Side-chain replacements in a minibinder against a photolyase domain

The target is the photolyase/cryptochrome alpha/beta domain of deoxyribodipyrimidine photo-lyase from Potorous tridactylus.

Target sequence: QAFVYWMSRDQRVQDNWAFLYAQRLALKQKLPLHVCFCLAPCFLGATIRHYDFMLRGLEEVAEECEKLCIPFHLLLGLPKDVLPAFVQTHGIGGIVTDFSPLLHHTQWVKDVQDALPRQVPFVQVDAHNIVPC

Starting binder: NHPRIFLLEAKMFKMFRFAAAAYGRLQERLGKKEYSAEQVFKEMQRDARENPEDREEKLESLKYLKKNPKVMEDLSQIAAYMINI

Folding the sequences together gives this model.
Amino acid sequence: QAFVYWMSRDQRVQDNWAFLYAQRLALKQKLPLHVCFCLAPCFLGATIRHYDFMLRGLEEVAEECEKLCIPFHLLLGLPKDVLPAFVQTHGIGGIVTDFSPLLHHTQWVKDVQDALPRQVPFVQVDAHNIVPC
Amino acid sequence: NHPRIFLLEAKMFKMFRFAAAAYGRLQERLGKKEYSAEQVFKEMQRDARENPEDREEKLESLKYLKKNPKVMEDLSQIAAYMINI
């Protein structure tokens, strides 16, 4: 009934092919789009300084989402735990996310795919990919 | 670990950074533990009273959060999560 853009690597809505794809898909189906950011336990020993930097970036994202009338959700926990819960709670009919070759990101994507119901489409799109003509 | 879902508006991020900084100062002074939203709010008031940097913005945030205790509770829970993970 609604779509989710799972913001994972690129904390921006400008020049983001994965976000654009999600937005166009939601518009084509006349369904709402939500943005979800998962704040997972930091495996790199996060400090308050690290979180301040991240939050400044997310503020810019939230400002752009407001301009587009797209709700921004902060989910606390591992993506495999919190995204399926969000899907169930909000009746989400599809998820679009970005691509990253980083090992922890690849594992997160796999875990989410494994945890989602099969009837919920899950599409991974490279935010930096230039679409060939 | 308790998964939580928060709808955040852009204006809440400045208030959240304010709350998170206050939570961190509480931990530096009083030890690593969880603090109530009331304790965090009082530390935010102390910060605004004692520090001129961004004071006007901090006072505006405090006024809003006093009128919106649910938001204050949410920001405190997020701050607790971020600092304790």
């Amino acid at each position: 009934q609604a779509f989710v853009y799972w913001m994972s690597r690129d904390q921006r809505v400008q020049d983001n092919w994965a976000f654009l794809y999600a937005q166009r898909l939601a518009l084509k189906q006349k369904l709402p789009l939500h943005v979800c950011f998962c704040l997972a336990p930091c495996f790199l020993g996060a400090t308050i300084r690290h979180y301040d930097f991240m939050l400044r970036g997310l503020e810019e994202v939230a400002e752009e989402c407001e301009k587009l009338c797209i709700p921004f959700h902060l989910l606390l926990g591992l993506p495999k735990d919190v995204l399926p819960a969000f899907v169930q709670t909000h009746g989400i009919g599809g998820i679009v996310t970005d691509f990253s070759p980083l090992l922890h990101h690849t594992q997160w994507v796999k875990d989410v795919q494994d945890a989602l119901p099969r009837q919920v489409p899950f599409v991974q799109v490279d935010a930096h990919n230039i679409v060939p003509c | 670990n308790h998964p939580r879902i928060f709808l955040l508006e852009a204006k809440m991020f400045k208030m959240f950074r304010f709350a998170a900084a206050a939570y961190g100062r509480l931990q530096e002074r009083l030890g690593k533990k969880e603090y109530s939203a009331e304790q965090v709010f009082k530390e935010m008031q102390r910060d605004a009273r004692e520090n001129p940097e961004d004071r006007e913005e901090k006072l505006e945030s405090l006024k809003y959060l006093k009128k919106n205790p649910k938001v204050m509770e949410d920001l405190s829970q997020i701050a607790a999560y971020m600092i304790n993970i």

All structures and binding outcomes here are computed predictions, untested by experiment.

What happens when the starting binder receives P3Y, R4L, L8M and Y81F? Predicted binding hardly changes, so the start remains the current lead. Loop positions 4 and 8 keep their backbone hydrogen bonds to target L76 and F72, while position 3 leaves target V82. Lacking a hydroxyl, F81 cannot bond to the backbone of target L39 and G77, but it retains its nonpolar contacts.

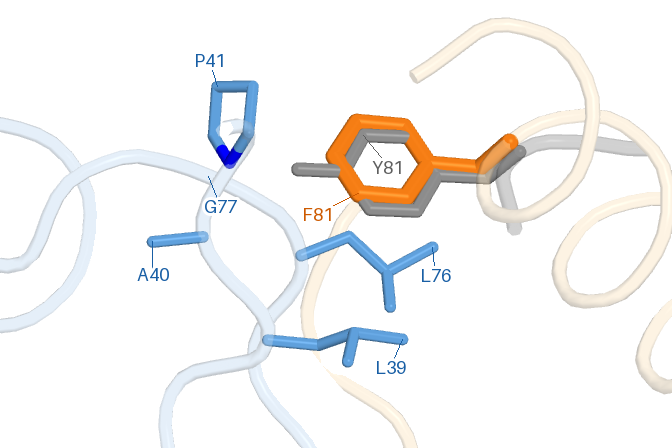
Y81F near target L39, L76 and G77, with the old side chain gray, the new one orange and target residues blue. In every panel, a dashed line is a polar contact in that particular model; a bond that most other predictions lack is treated as absent in the text.

How do L7S and L8M fare? The design is predicted to bind about as tightly and is not kept. In the binder's strand, S7 trades leucine's packing against target P71 and H73 for a hydrogen bond to H73, which may compensate. M8 makes the same contacts as L8.

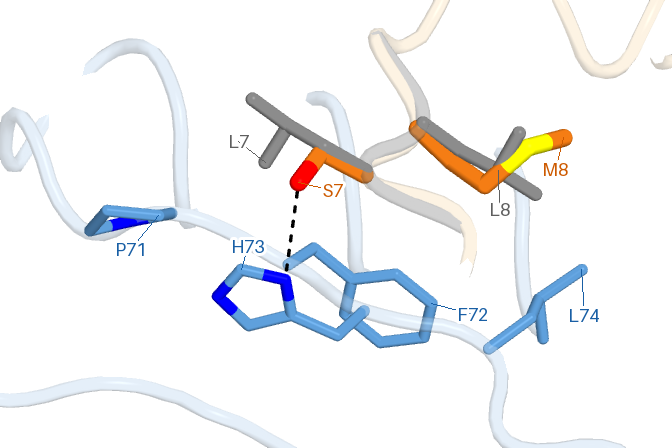
L7S and L8M beside target P71, F72, H73 and L74.

What does E9S do in the loop after the strand? Predicted binding is probably weaker, and E9 stays. Serine removes a like charge near target E66, which might seem helpful, but it makes little contact, and binder A10 loses its packing against target A62.

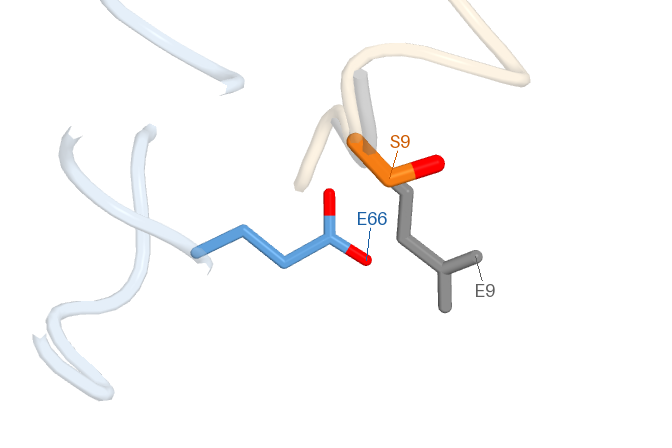
E9S near target E66.

Does K14R, in the binder's first helix, make a difference? Modelled binding is essentially unchanged, so K14 stays. Lysine only grazes target E59, whereas arginine forms a salt bridge with it, so an added charge pair need not bring a gain.

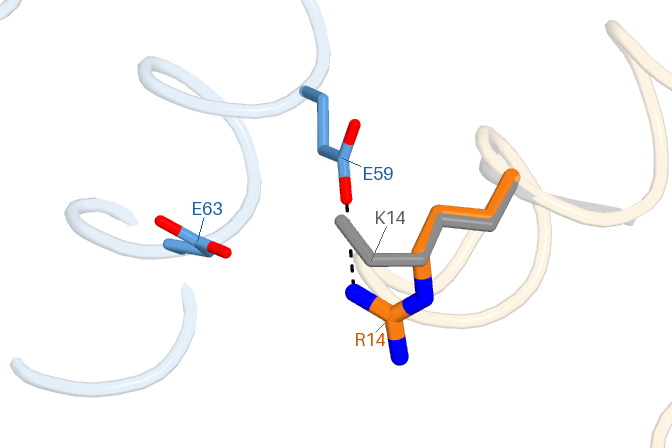
K14R near target E59 and E63.

What follows from H2Y, F6V, F13E and I83E? The variant is predicted to bind far more weakly and is dropped. It has no reliable placement on the target. In the current lead, F13 of the first helix nestles among target L55, L58, E59, A62 and F72. A negative charge plausibly suits this largely nonpolar site poorly, though the step does not isolate F13E.

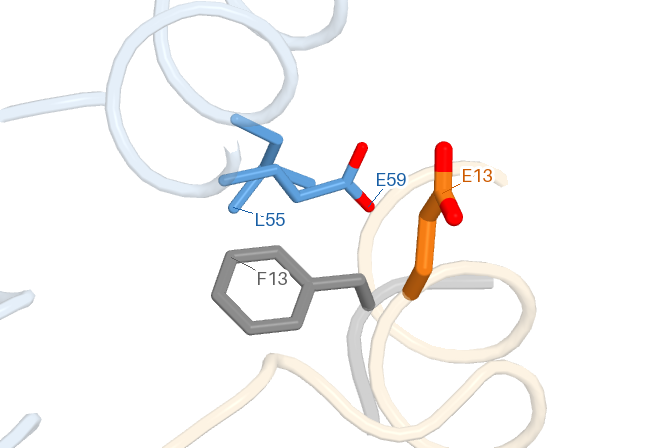
F13E near target L55 and E59, with the old binder laid onto the new pose.

And F6Y, E9K, F13I and Y81M? Expected binding is much weaker, leaving the current lead in place. No dependable bound arrangement emerges. The rings of binder F13 and Y81, which lie against target leucines, are both gone, but blame cannot be assigned to any single replacement.

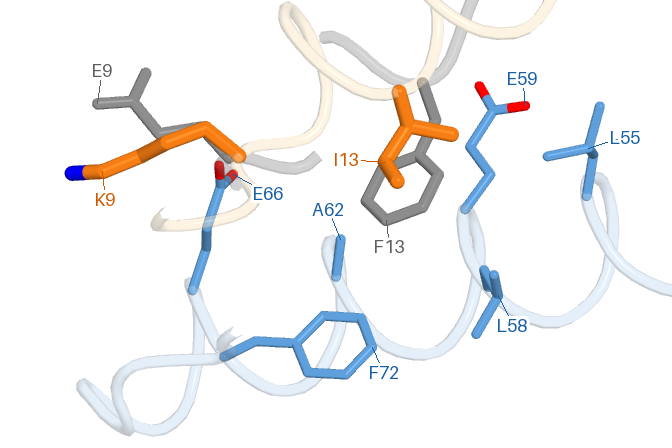
F13I and E9K with target L55, L58, E66 and F72.

What is the effect of F6L alone? The binder is predicted to bind far more weakly, so F6 stays. This strand residue pairs its backbone with target L74 and rests its ring on target L76. With leucine, the binder cannot be placed with confidence, suggesting that being nonpolar is not enough here.

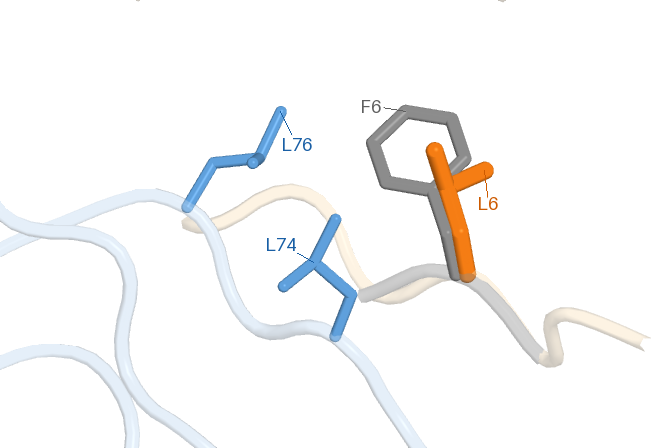
F6L beside target L74 and L76.

How does the design respond to L7P? Predicted binding weakens sharply, and proline is not kept. Leucine lies against target P71 and H73, while proline only brushes target F72 and H73. Its constrained backbone and missing amide hydrogen probably suit the strand poorly.

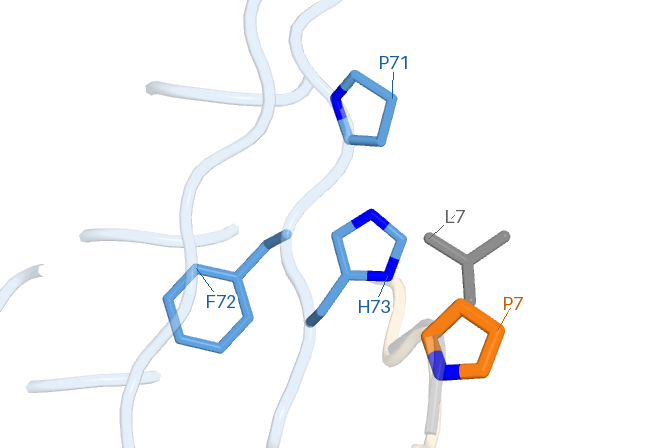
L7P beside target P71, F72 and H73.

Where do P3L and R17M leave the binder? It is predicted to bind much more weakly, and both are discarded. L3 reaches more nonpolar surface than proline, but M17 in the first helix gives up arginine's salt bridges to target D52 and E59. The lost charge is a plausible cause, although binder R4 also loses its backbone bond to target L76, and neither replacement is tested alone.

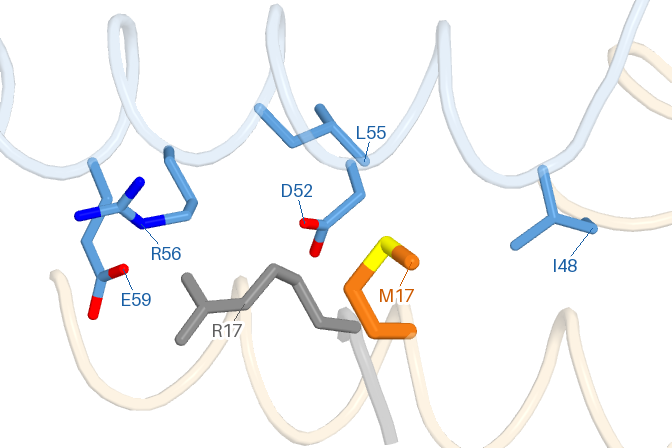
R17M near target D52, L55, R56 and E59.

What comes of R4L, I5Y, M82N and I85W? Computed binding is far weaker, so the current lead stands. The new contacts are too uncertain to read. Beforehand, binder I5 meets target L75 and F86, and binder M82 meets target L39, Y51 and L55. Extra bulk at 5 or 85, or polarity at 82, could each be responsible.

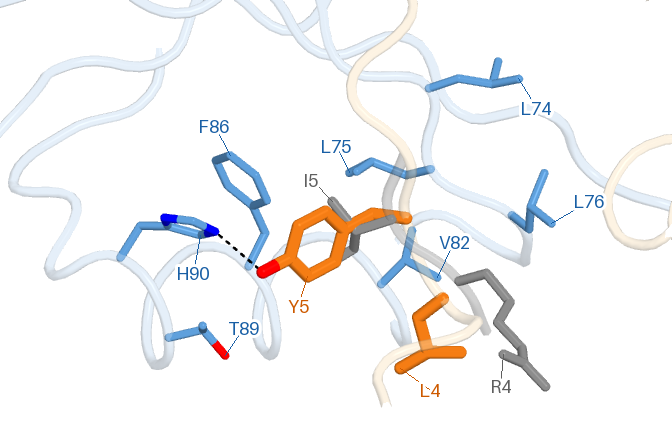
I5Y and R4L near target L75, L76, V82 and F86.

What does I85Q do at the binder's C-terminus? This design is predicted to bind more tightly and becomes the current lead. Isoleucine rests against target P41 and Y51, whereas glutamine contacts target C42 and hydrogen-bonds to its backbone. An amide appears to suit the available backbone groups of this target loop.

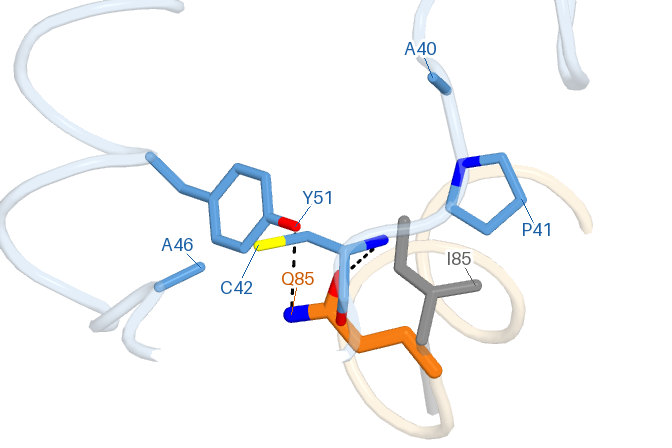
I85Q near target P41, C42 and Y51.

How do R4L, L7T, A20L and Q85N compare with that design? Predicted binding tightens, and all four are carried forward. L4 keeps the backbone pairing with target L76 and exchanges arginine's additional hydrogen bond for packing. T7 leaves target P71 but both touches and hydrogen-bonds to target H73. L20 just reaches target Y51 and L55, where alanine has no steady contact. N85 meets target P41 and pairs backbone to backbone with target C42. Their contributions cannot be separated.

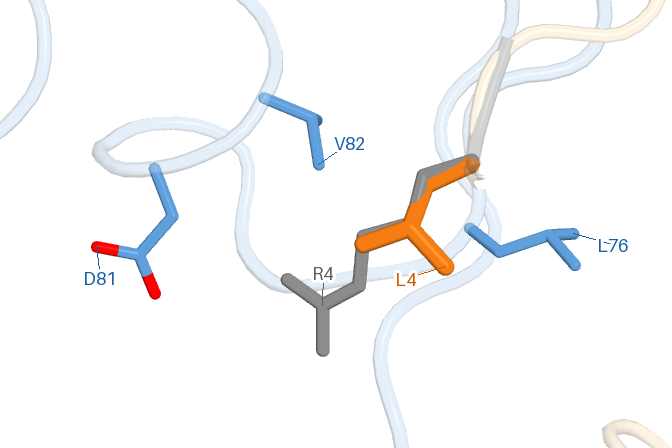
R4L near target L76, D81 and V82.

What about T7P, A10S, Y81F and N85Q? The variant is predicted to bind far more weakly and is set aside. The binder shifts, and positions 7, 10, 81 and 85 all lose their hydrogen bonds to the target, as does L4. Proline in the strand is the likeliest cause, given L7P, though the other replacements may contribute.

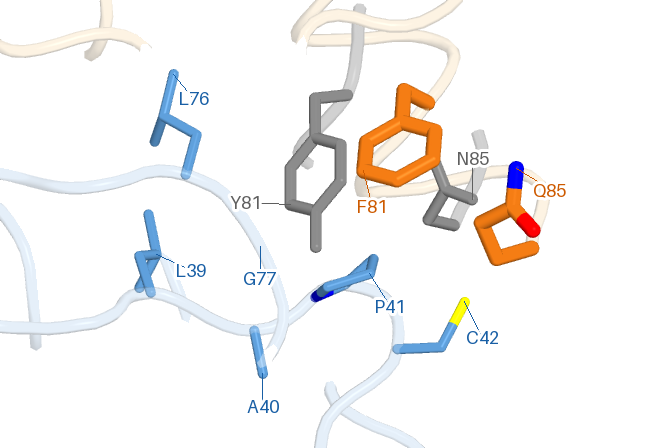
Y81F and N85Q near target L39, P41, C42 and G77.

Does K11M, in the first helix, alter the outcome? Expected binding stays level, and K11 is retained. Lysine only skims target E66 and methionine finds no lasting partner, so this position seems peripheral.

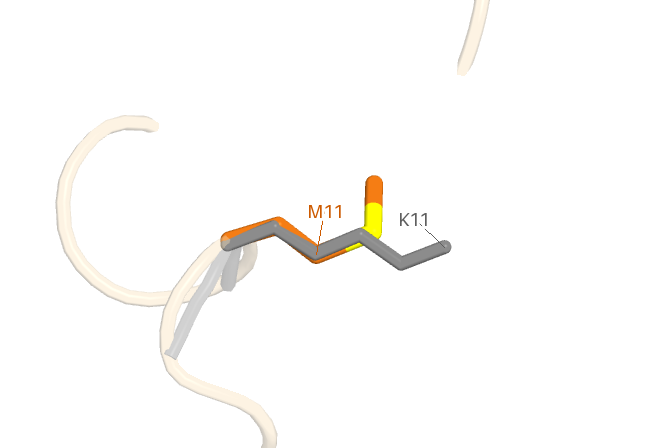
K11M, with no target residue close enough to be drawn.

What results from F16A and I83L? The pair is predicted to bind slightly more tightly and gives the new current lead. In the first helix, A16 gives up the ring's packing against target L55 and L74. In the last helix, L83 settles against target I48, which isoleucine scarcely reaches, and binder M82 gains contact with target L55. These gains may outweigh the lost ring.

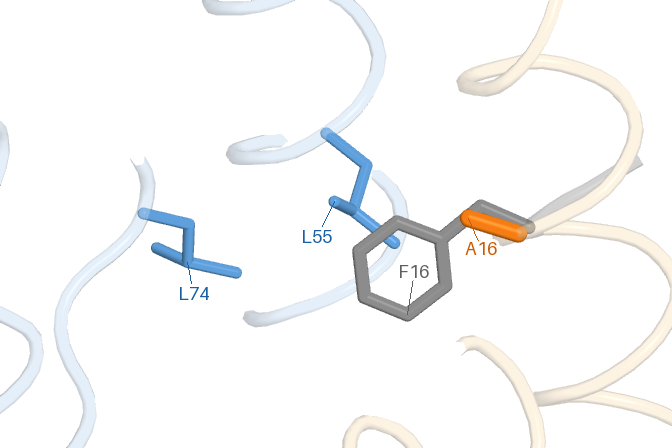
F16A near target L55 and L74.

How does a step with L4F and F6I turn out? Predicted binding is about the same, and neither is adopted. Both positions keep their backbone bonds and their contact with target L76. Position 6 therefore need not be aromatic in this setting. Isoleucine's preference for strands may explain the contrast with F6L, although the surrounding sequence also differs.

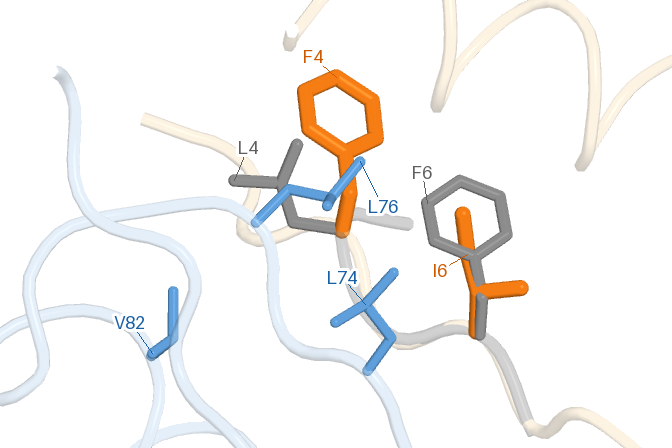
F6I and L4F beside target L74, L76 and V82.

What do T7W, A10Y, K11R and L20F bring? The design is predicted to bind much more weakly and is not kept. Locally the contacts look favorable: W7 still bonds to target H73, Y10 and R11 engage target E66, and F20 meets target Y51 and L55. However, binder L4 loses its backbone bond to target L76, and binder I5 leaves target L75. The larger side chains may be pushing the strand out of position.

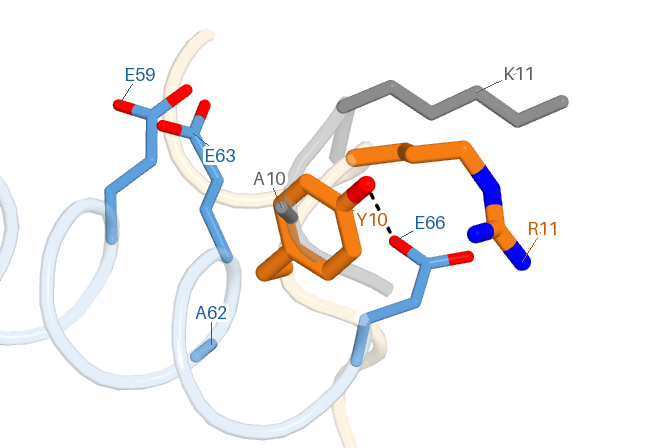
A10Y and K11R near target A62, E63 and E66.

What happens with L4Q and A10R? Modelled binding is far weaker, and the current lead stands. A10 sits close against target A62 and E63 at the start of the binder's first helix. Arginine forms salt bridges with target E63 and E66, but the binder shifts, Q4 loses leucine's contacts, and F6 loses its pairing with target L74. Crowding at 10, lost packing at 4, or both could explain this.

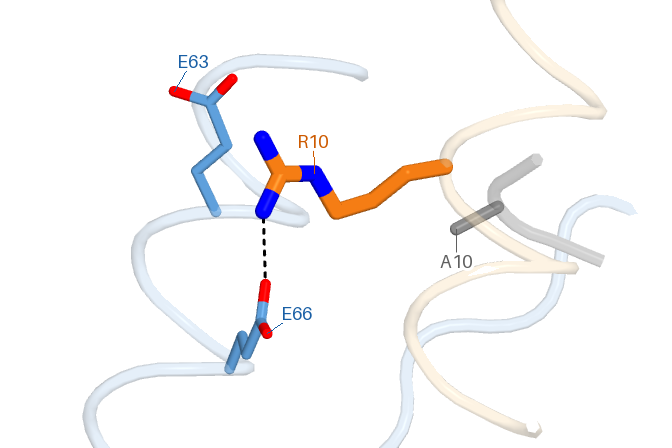
A10R near target E63 and E66, with the old binder laid onto the new pose.

The best design overall carries R4L, L7T, F16A, A20L, I83L and I85N, and is predicted to bind far more tightly than the start.

Its sequence: NHPLIFTLEAKMFKMARFALAAYGRLQERLGKKEYSAEQVFKEMQRDARENPEDREEKLESLKYLKKNPKVMEDLSQIAAYMLNN

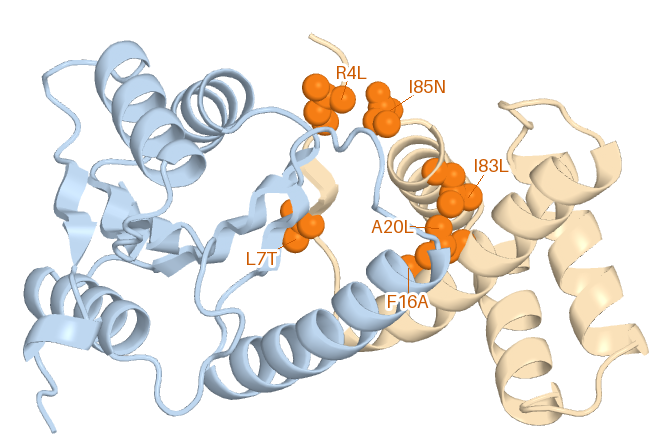
The final complex, with the target pale blue, the binder pale orange and side chains that differ from the start as orange spheres.

The predictions favor a binder whose positions 4, 6 and 8 pair their backbones with target L76, L74 and F72. Nonpolar side chains suit this stretch: leucine at 4 and 8, isoleucine at 5, and phenylalanine or isoleucine at 6. Threonine at 7 supplies a hydrogen bond to target H73.

Against the target's helix, the favored binder has a small A10, an aromatic F13, a positive R17 near target D52, and a nonpolar L20. Binder I78, Y81, M82 and L83 cover neighboring nonpolar surface, and an amide residue at 85 suits the loop around target C42.

The predictions argue most directly against proline at 7 and leucine at 6. Combined replacements also caution against bulk at 10, replacing F13 or removing the charge at 17. New salt bridges do not rescue predicted binding in variants where the strand's backbone pairing is disrupted.